The target was a hemerythrin-like domain-containing protein from an unclassified Rhizobium.

Target sequence: MQAVRLIHAGKMALCAELEDIADRLPGNVDELACLSLAERLLPGLRHAHAYEENVLFPLYDQIASYDRASLSTDRLRTEHVADAFFADDITAMLFELGHAGRLRDPETFGFMLRGFFEGLRRHVAFEVEHVAAVIADRTVRSLT

Starting minibinder sequence: MKVTIFLKKNGEVKLYEDGERVSLSYQIKENPENVEEEGKKIVEEVEKKYNLEVLKSKSVDDQYIASFEKKN

Folding the sequences together gives this model.
């Protein structure tokens, strides 16, 4: 439970950092913040995905098998793949932005950032409400 | 050619070339007491060894970051 909270808080912190960058475009770029995030974004997501896919989702799938609700984590695994590809593209642009202090098309990058972190926030909200909560509820019921 | 280095709090150094993922990773001394001081030494070594010029550097989030460009 605590590990799940830390994983989700980490993803939300990445979203906040990405949003701050997007809010500053096109002009007042924090170049070193961009480089720092470029180094951390994809590794941070991969760390979270590994825990979720190897620990959290299998626990949920066991519960869903008993309740015949089998569809939720397959979609989440697909979203992880898409998010990793998206984060890869964002990382390349963060390196460019951090090195040059500007981009050829900062408006398009701003839309890319918002699409990514809004999607990631929705992904986290779904995991908290529907996956982590279900596991926690089953654990409490087993103790009683 | 653009290069970025990250000196982590634990002494790990990561180097990126032209925005690629980690091109080189190595460890200096474990858990250096002064990341900024060690980072400045690495910047000087990189500039001299690879004929690069540092564009920006600073301690950020418990690590030292430096960005370089090739000298002309």
């Amino acid at each position: 439970m605590q590990a799940v909270r830390l994983i989700h808080a980490g993803k939300m912190a990445l979203c906040a950092e990405l949003e701050d960058i997007a809010d500053r475009l096109p002009g007042n770029v924090d170049e070193l913040a961009c480089l720092s995030l470029a180094e951390r974004l994809l590794p941070g997501l991969r760390h979270a995905h590994a825990y979720e896919e190897n620990v959290l989702f299998p626990l949920y799938d066991q519960i869903a098998s008993y309740d015949r609700a089998s569809l939720s984590t397959d979609r989440l695994r697909t979203e992880h793949v898409a998010d990793a590809f998206f984060a890869d593209d964002i990382t390349a642009m963060l390196f460019e932005l951090g090195h040059a202090g500007r981009l050829r098309d900062p408006e398009t990058f701003g839309f890319m950032l918002r699409g990514f972190f809004e999607g990631l926030r929705r992904h986290v909200a779904f995991e908290v409400e529907h996956v982590a909560a279900v596991i926690a509820d089953r654990t409490v019921r087993s103790l009683t | 050619m653009k290069v970025t280095i990250f000196l982590k709090k634990n002494g790990e150094v990561k180097l990126y070339e032209d925005g690629e993922r980690v091109s080189l990773s190595y460890q200096i001394k474990e858990n250096p007491e002064n990341v900024e001081e060690e980072g400045k030494k690495i910047v000087e070594e990189v500039e001299k060894k690879y004929n690069l010029e540092v564009l920006k550097s600073k301690s950020v989030d418990d690590q030292y970051i430096a960005s370089f460009e090739k000298k002309n």

All structures and changes in binding described here were predicted by computation, and none was confirmed by measurement.

The first round replaced K with D at binder position 8, where the lysine had formed a salt bridge with the target's E39. The prediction was that the target would be held about as tightly. D8 found no lasting partner, and the binder's R21 lost its salt bridge to the target's D88, so neither bridge seemed essential. The starting design remained the template, the best design so far and the base for the next replacement.

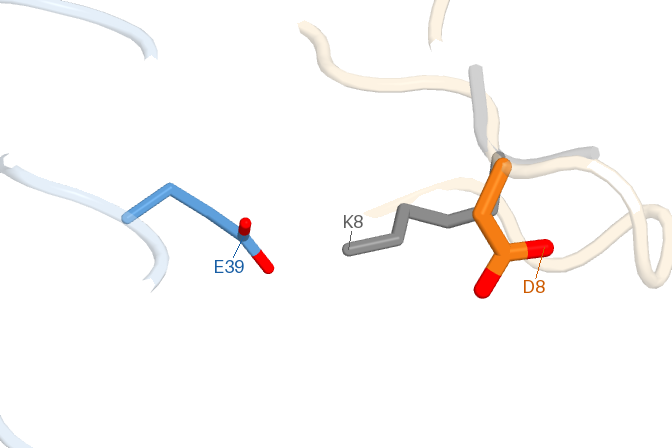
K to D at position 8 near the target's E39, with the old side chain in gray, the new one in orange and target residues in blue. The close-ups each come from a single predicted structure, whose polar contacts are dashed; the discussion ignores those that don't recur across predictions.

Next came F to Y at position 6, whose ring lay against the target's L35, E39 and F95. The tyrosine form was predicted to grip about as tightly and was not kept. It preserved those contacts and hydrogen-bonded to the backbone of L35, though the binder's R21 again lost its salt bridge. The extra hydroxyl apparently added little.

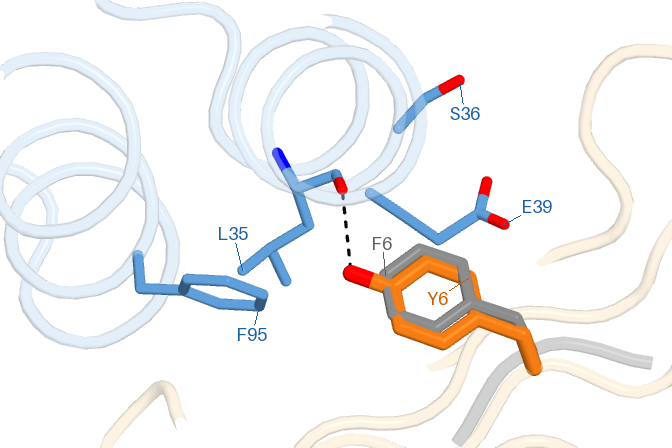
F to Y at position 6, with the target's L35, S36, E39 and F95.

Round three changed K to R at position 58, where lysine rested on the target's L32. Predicted binding improved greatly, and this design became the template. R58 stayed against L32 and added a salt bridge to the target's D30, while the binder's V60 gained contact with the target's S36. Arginine's longer reach and broad charged tip probably let it serve the leucine and the aspartate at once.

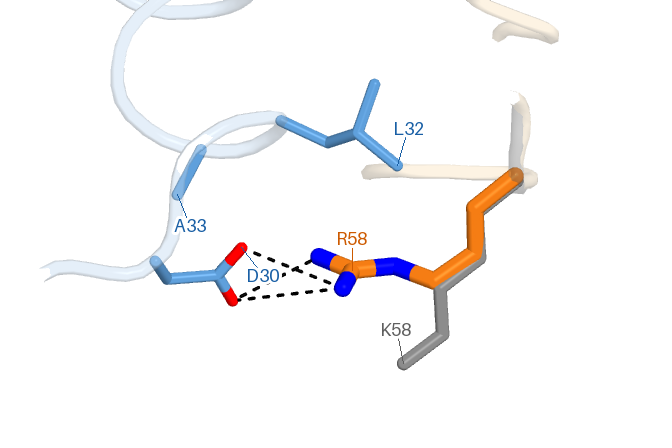
K to R at position 58, with the target's D30, L32 and A33.

Round four tried S to Q at position 67, a serine hydrogen-bonded to the target's H99. The computed result was poorer binding. Q67 bonded to the backbone of the target's G98 instead, and the binder's K56 lost its backbone bonds to G98 and H99. The larger side chain may have displaced the lysine, at a cost that new contacts elsewhere did not repay.

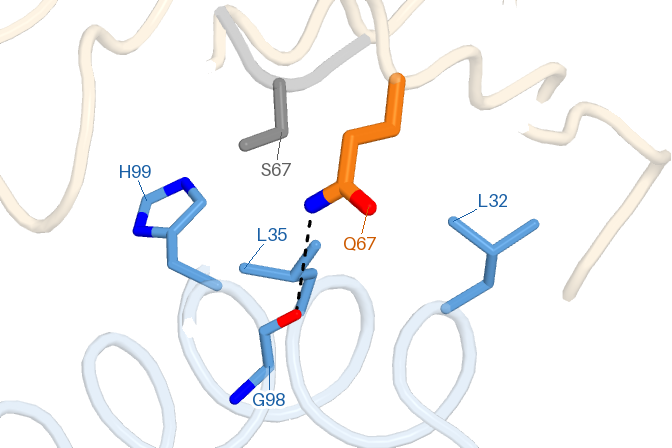
S to Q at position 67, with the target's L32, L35, G98 and H99.

Then came R to I at position 58, where arginine contacted the target's D30 and L32. This sharply weakened predicted binding. The binder could not be placed reliably on the target, leaving no contacts to interpret, but a short, uncharged isoleucine could not have supplied the salt bridge.

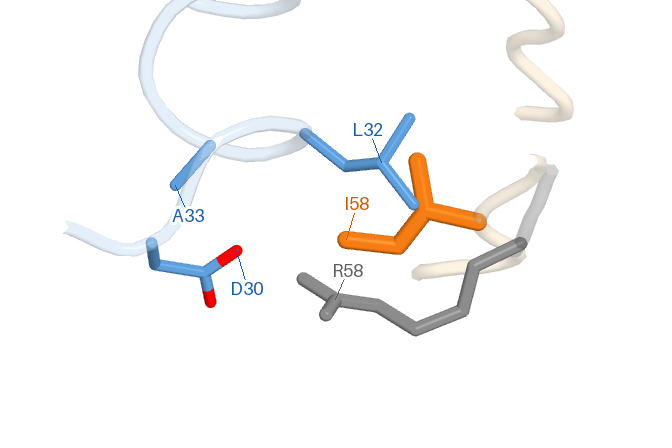
R to I at position 58, overlaid on the template's pose, with the target's D30, L32 and A33.

Round six replaced I with L at position 65, which sat against the target's L32, L35 and S36. Predicted affinity trailed the template's. Leucine touched the same residues, but the binder's V60 came away from L32. Isoleucine's branching may have suited this helical surface better, though the contacts offered only a hint.

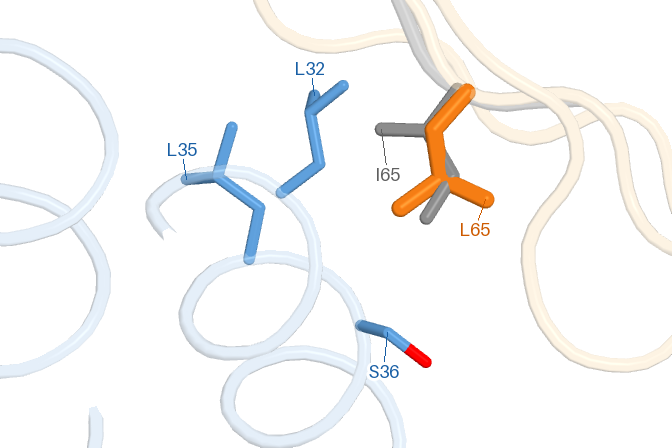
I to L at position 65, with the target's L32, L35 and S36.

The following replacement was V to Y at position 60, a valine touching the target's L32 and S36. With tyrosine, the target was expected to be held more weakly. The ring also reached the target's A33, but the binder's R58 lost its salt bridge to D30. The added bulk probably disturbed a neighbor worth more than the extra contact.

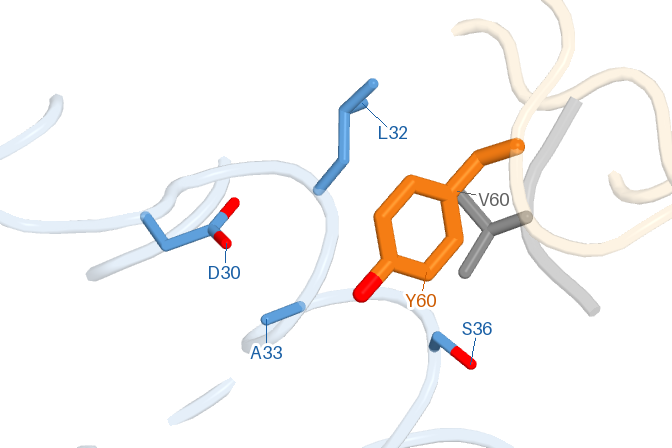
V to Y at position 60, with the target's D30, L32, A33 and S36.

Round eight tried R to V at position 58, the arginine spanning the target's D30 and L32. The valine form gripped far less tightly in the prediction. As with isoleucine, no dependable binding arrangement emerged, suggesting that a small hydrophobic group could not stand in for reach and charge.

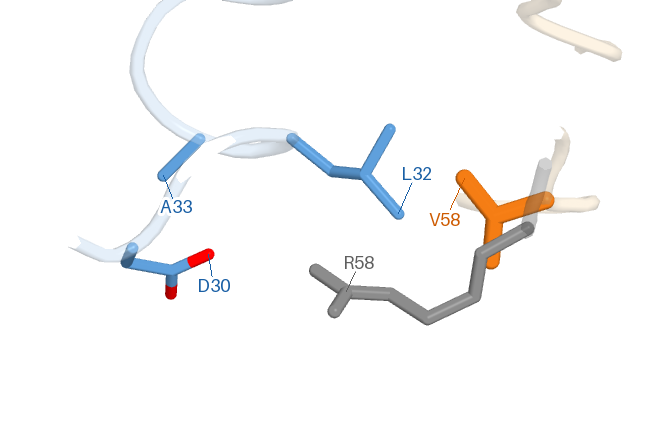
R to V at position 58, with the target's D30, L32 and A33.

Round nine changed F to M at position 6, the ring against the target's L35, E39 and F95. Relative to the template, computed binding deteriorated badly. Methionine kept L35 and E39 but missed F95, and the binder's K56 lost its backbone bonds to the target. Since tyrosine had been tolerated, an aromatic ring meeting F95 seemed to matter in this pose.

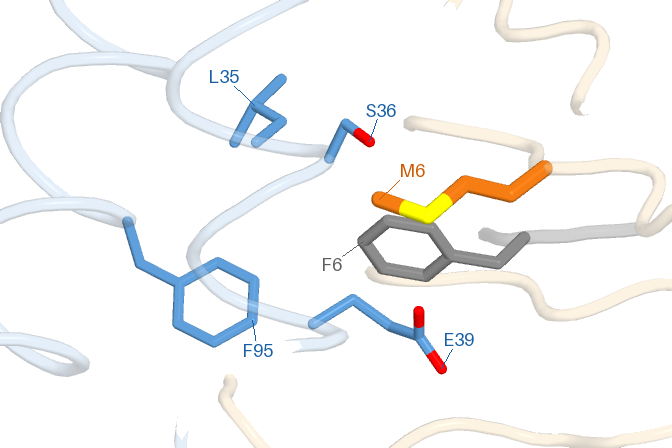
F to M at position 6, with the target's L35, S36, E39 and F95.

Next was K to Y at position 56. This lysine formed a salt bridge with the target's E31, touched L32 and hydrogen-bonded to the backbone of G98 and H99. The prediction came out as poorer binding. Tyrosine lay against E31 and L32 but made none of those polar links, which likely explained the decline. The binder's D61 gained bonds to the target's S36 and R40, but also approached the like-charged E17.

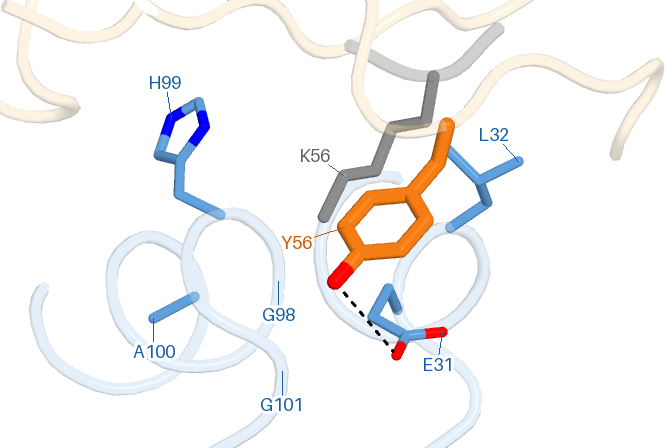
K to Y at position 56, with the target's E31, L32 and G98 through G101.

Round eleven replaced Y with R at position 16, where the ring leaned on the target's E39 and F95. This greatly weakened modelled binding. Although arginine might have paired with E39, it contacted only F95. The binder's K56 lost its backbone bonds too, and its I65 left the target's L35. The flat ring had probably helped seat the whole sheet.

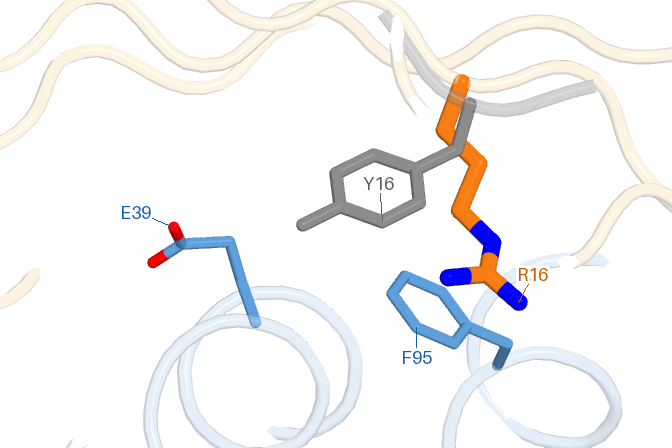
Y to R at position 16, with the target's E39 and F95.

Round twelve tried R to Y at position 58, the partner of the target's D30 and L32. Predicted affinity fell below the template's, though less steeply than with isoleucine or valine. Tyrosine still covered L32 but made no salt bridge, and the binder's K56 and I65 lost touch with that leucine. A large side chain apparently recovered only part of arginine's contribution.

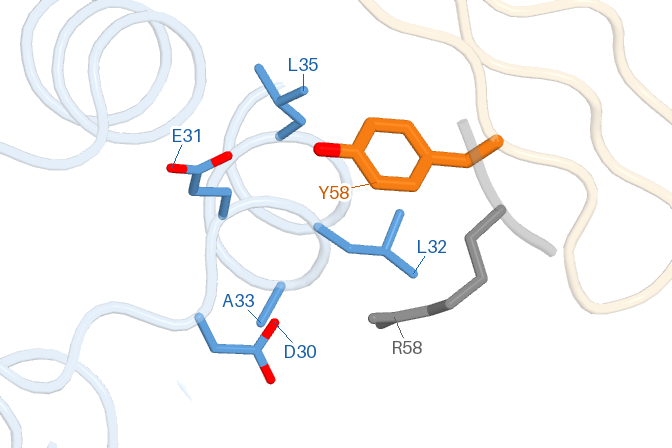
R to Y at position 58, with the target's D30 through A33 and L35.

Then came S to T at position 67, the serine bonded to the target's H99. The target was predicted to be held more weakly. Threonine only grazed the target's L32 and L35, and both the H99 bond and the backbone bonds from the binder's K56 disappeared. Together with glutamine, this suggested little room for anything larger than serine in this pose.

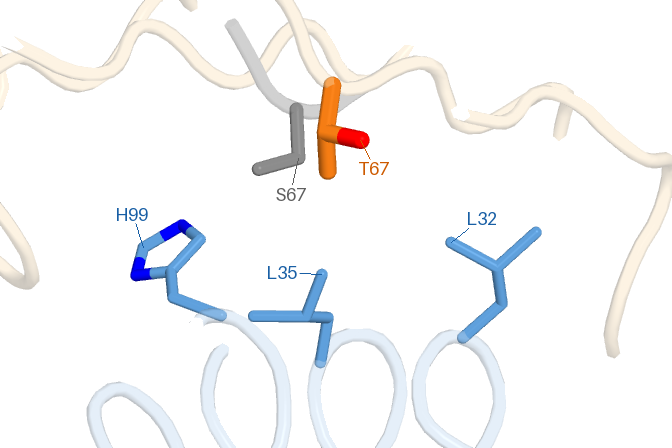
S to T at position 67, with the target's L32, L35 and H99.

Round fourteen changed T to E at position 4, another hydrogen-bond partner of the target's H99. The glutamate form was predicted to grip more tightly and became the template. E4 itself made no persistent contact, and the binder shifted on the target. Its M1 met F95, its Y16 hydrogen-bonded to E39 and its R21 bonded to the backbone of H99, while its K2 left H99 and its F6 left L35 and E39. The gain was presumably indirect, with glutamate disfavoring the old seating.

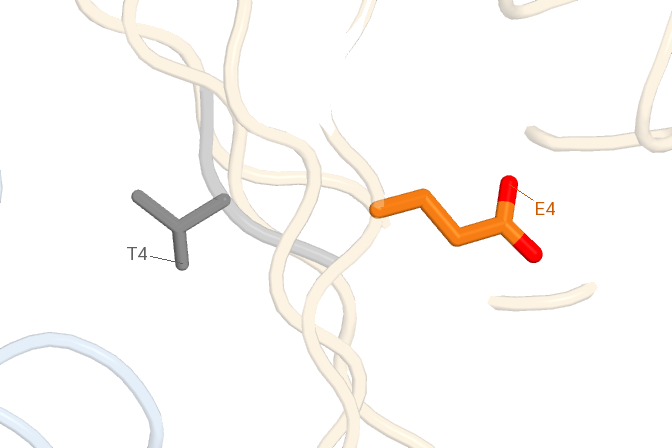
T to E at position 4, with the old binder overlaid on the new pose.

Round fifteen replaced S with N at position 23, which now touched the target's L35 and hydrogen-bonded to H99. Computed binding dropped steeply. Asparagine held no stable contact, and the binder moved again, giving up the new contacts of its M1, Y16 and R21. A small hydroxyl side chain seemed necessary for the close fit.

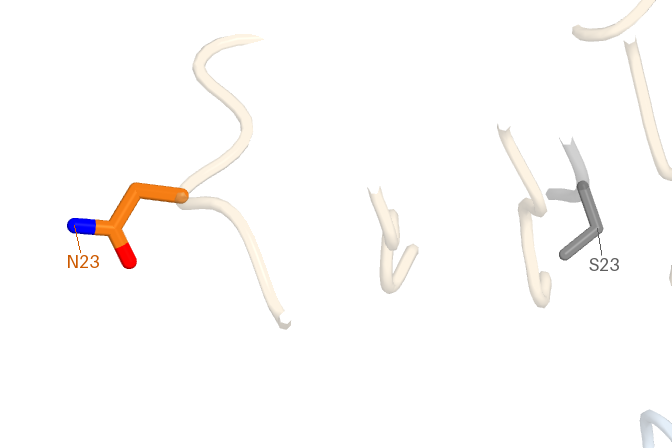
S to N at position 23, with the old binder overlaid on the new pose.

Next came R to E at position 21, where arginine lay along the target's H99 and bonded to its backbone. The predicted result was much poorer binding. Glutamate found no regular partner, and the pose shifted, costing contacts from the binder's M1, Y16 and S23. Shorter and unable to donate a hydrogen bond, it probably could not anchor the strand as arginine had.

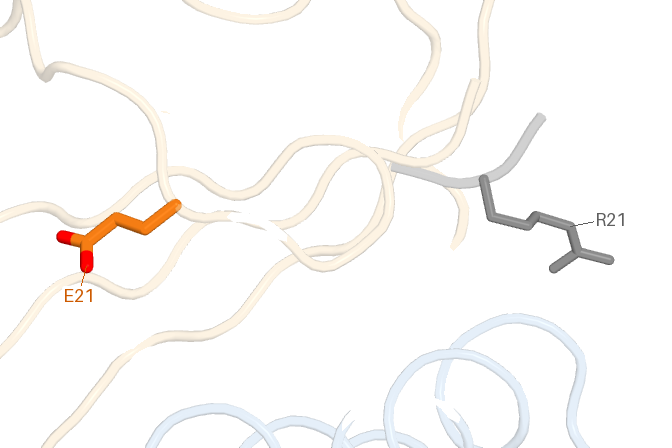
R to E at position 21, with the old binder overlaid on the new pose.

Round seventeen tried S to M at position 67, which in this template only brushed the target's L32 and L35. Predicted binding was essentially unchanged, and the template stayed. M67 and the binder's D18 reached the target's H99, and the binder's K14 paired with the target's E39, without a clear benefit. With the serine no longer bonded to H99, this position had apparently become more forgiving.

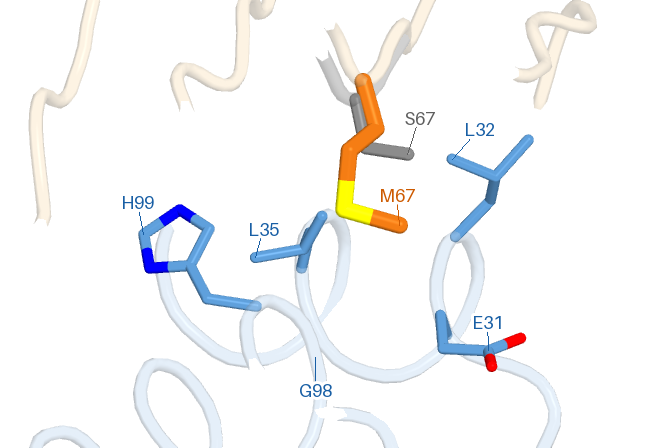
S to M at position 67, with the target's E31, L32, L35, G98 and H99.

The best design overall carried K to R at position 58 and T to E at position 4. It had a confidently modelled interface and was predicted to bind far better than the start.

Final sequence: MKVEIFLKKNGEVKLYEDGERVSLSYQIKENPENVEEEGKKIVEEVEKKYNLEVLKSRSVDDQYIASFEKKN

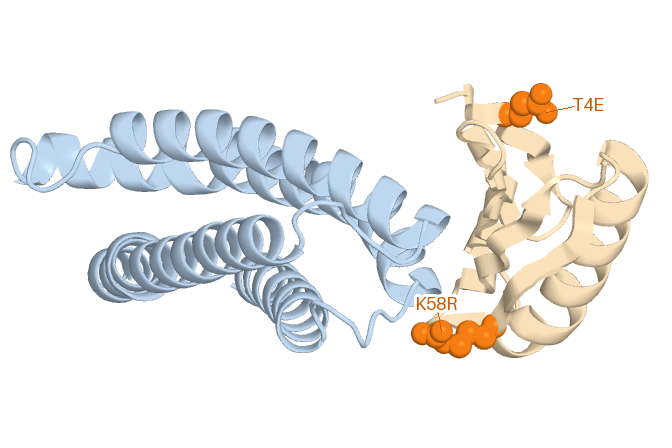
The final complex, with the target in pale blue, the binder in pale orange and the side chains that differ from the start as orange spheres.

For this target, the predictions favored arginine at binder position 58 and lysine at 56, pairing with the target's D30 and E31 while flanking its L32. They favored compact, branched V60 and I65 on the binder along the target's L32 to S36 helix, and tyrosine at 16 against E39 and F95, although these positions were varied only in the earlier pose. The final pose came with glutamate at 4 and appeared to depend on arginine at 21 and serine at 23 holding the target's H99. The binder's M1, S25 and Q63 also made contact but were never varied.

The predictions disfavored removing the positive charge at 21, 56 or 58, losing the ring at 16, and adding bulk at 23 or 60. In the earlier pose they also disfavored losing the ring at 6 or enlarging the serine at 67. An added contact was rarely enough, particularly when it cost a neighbor its own.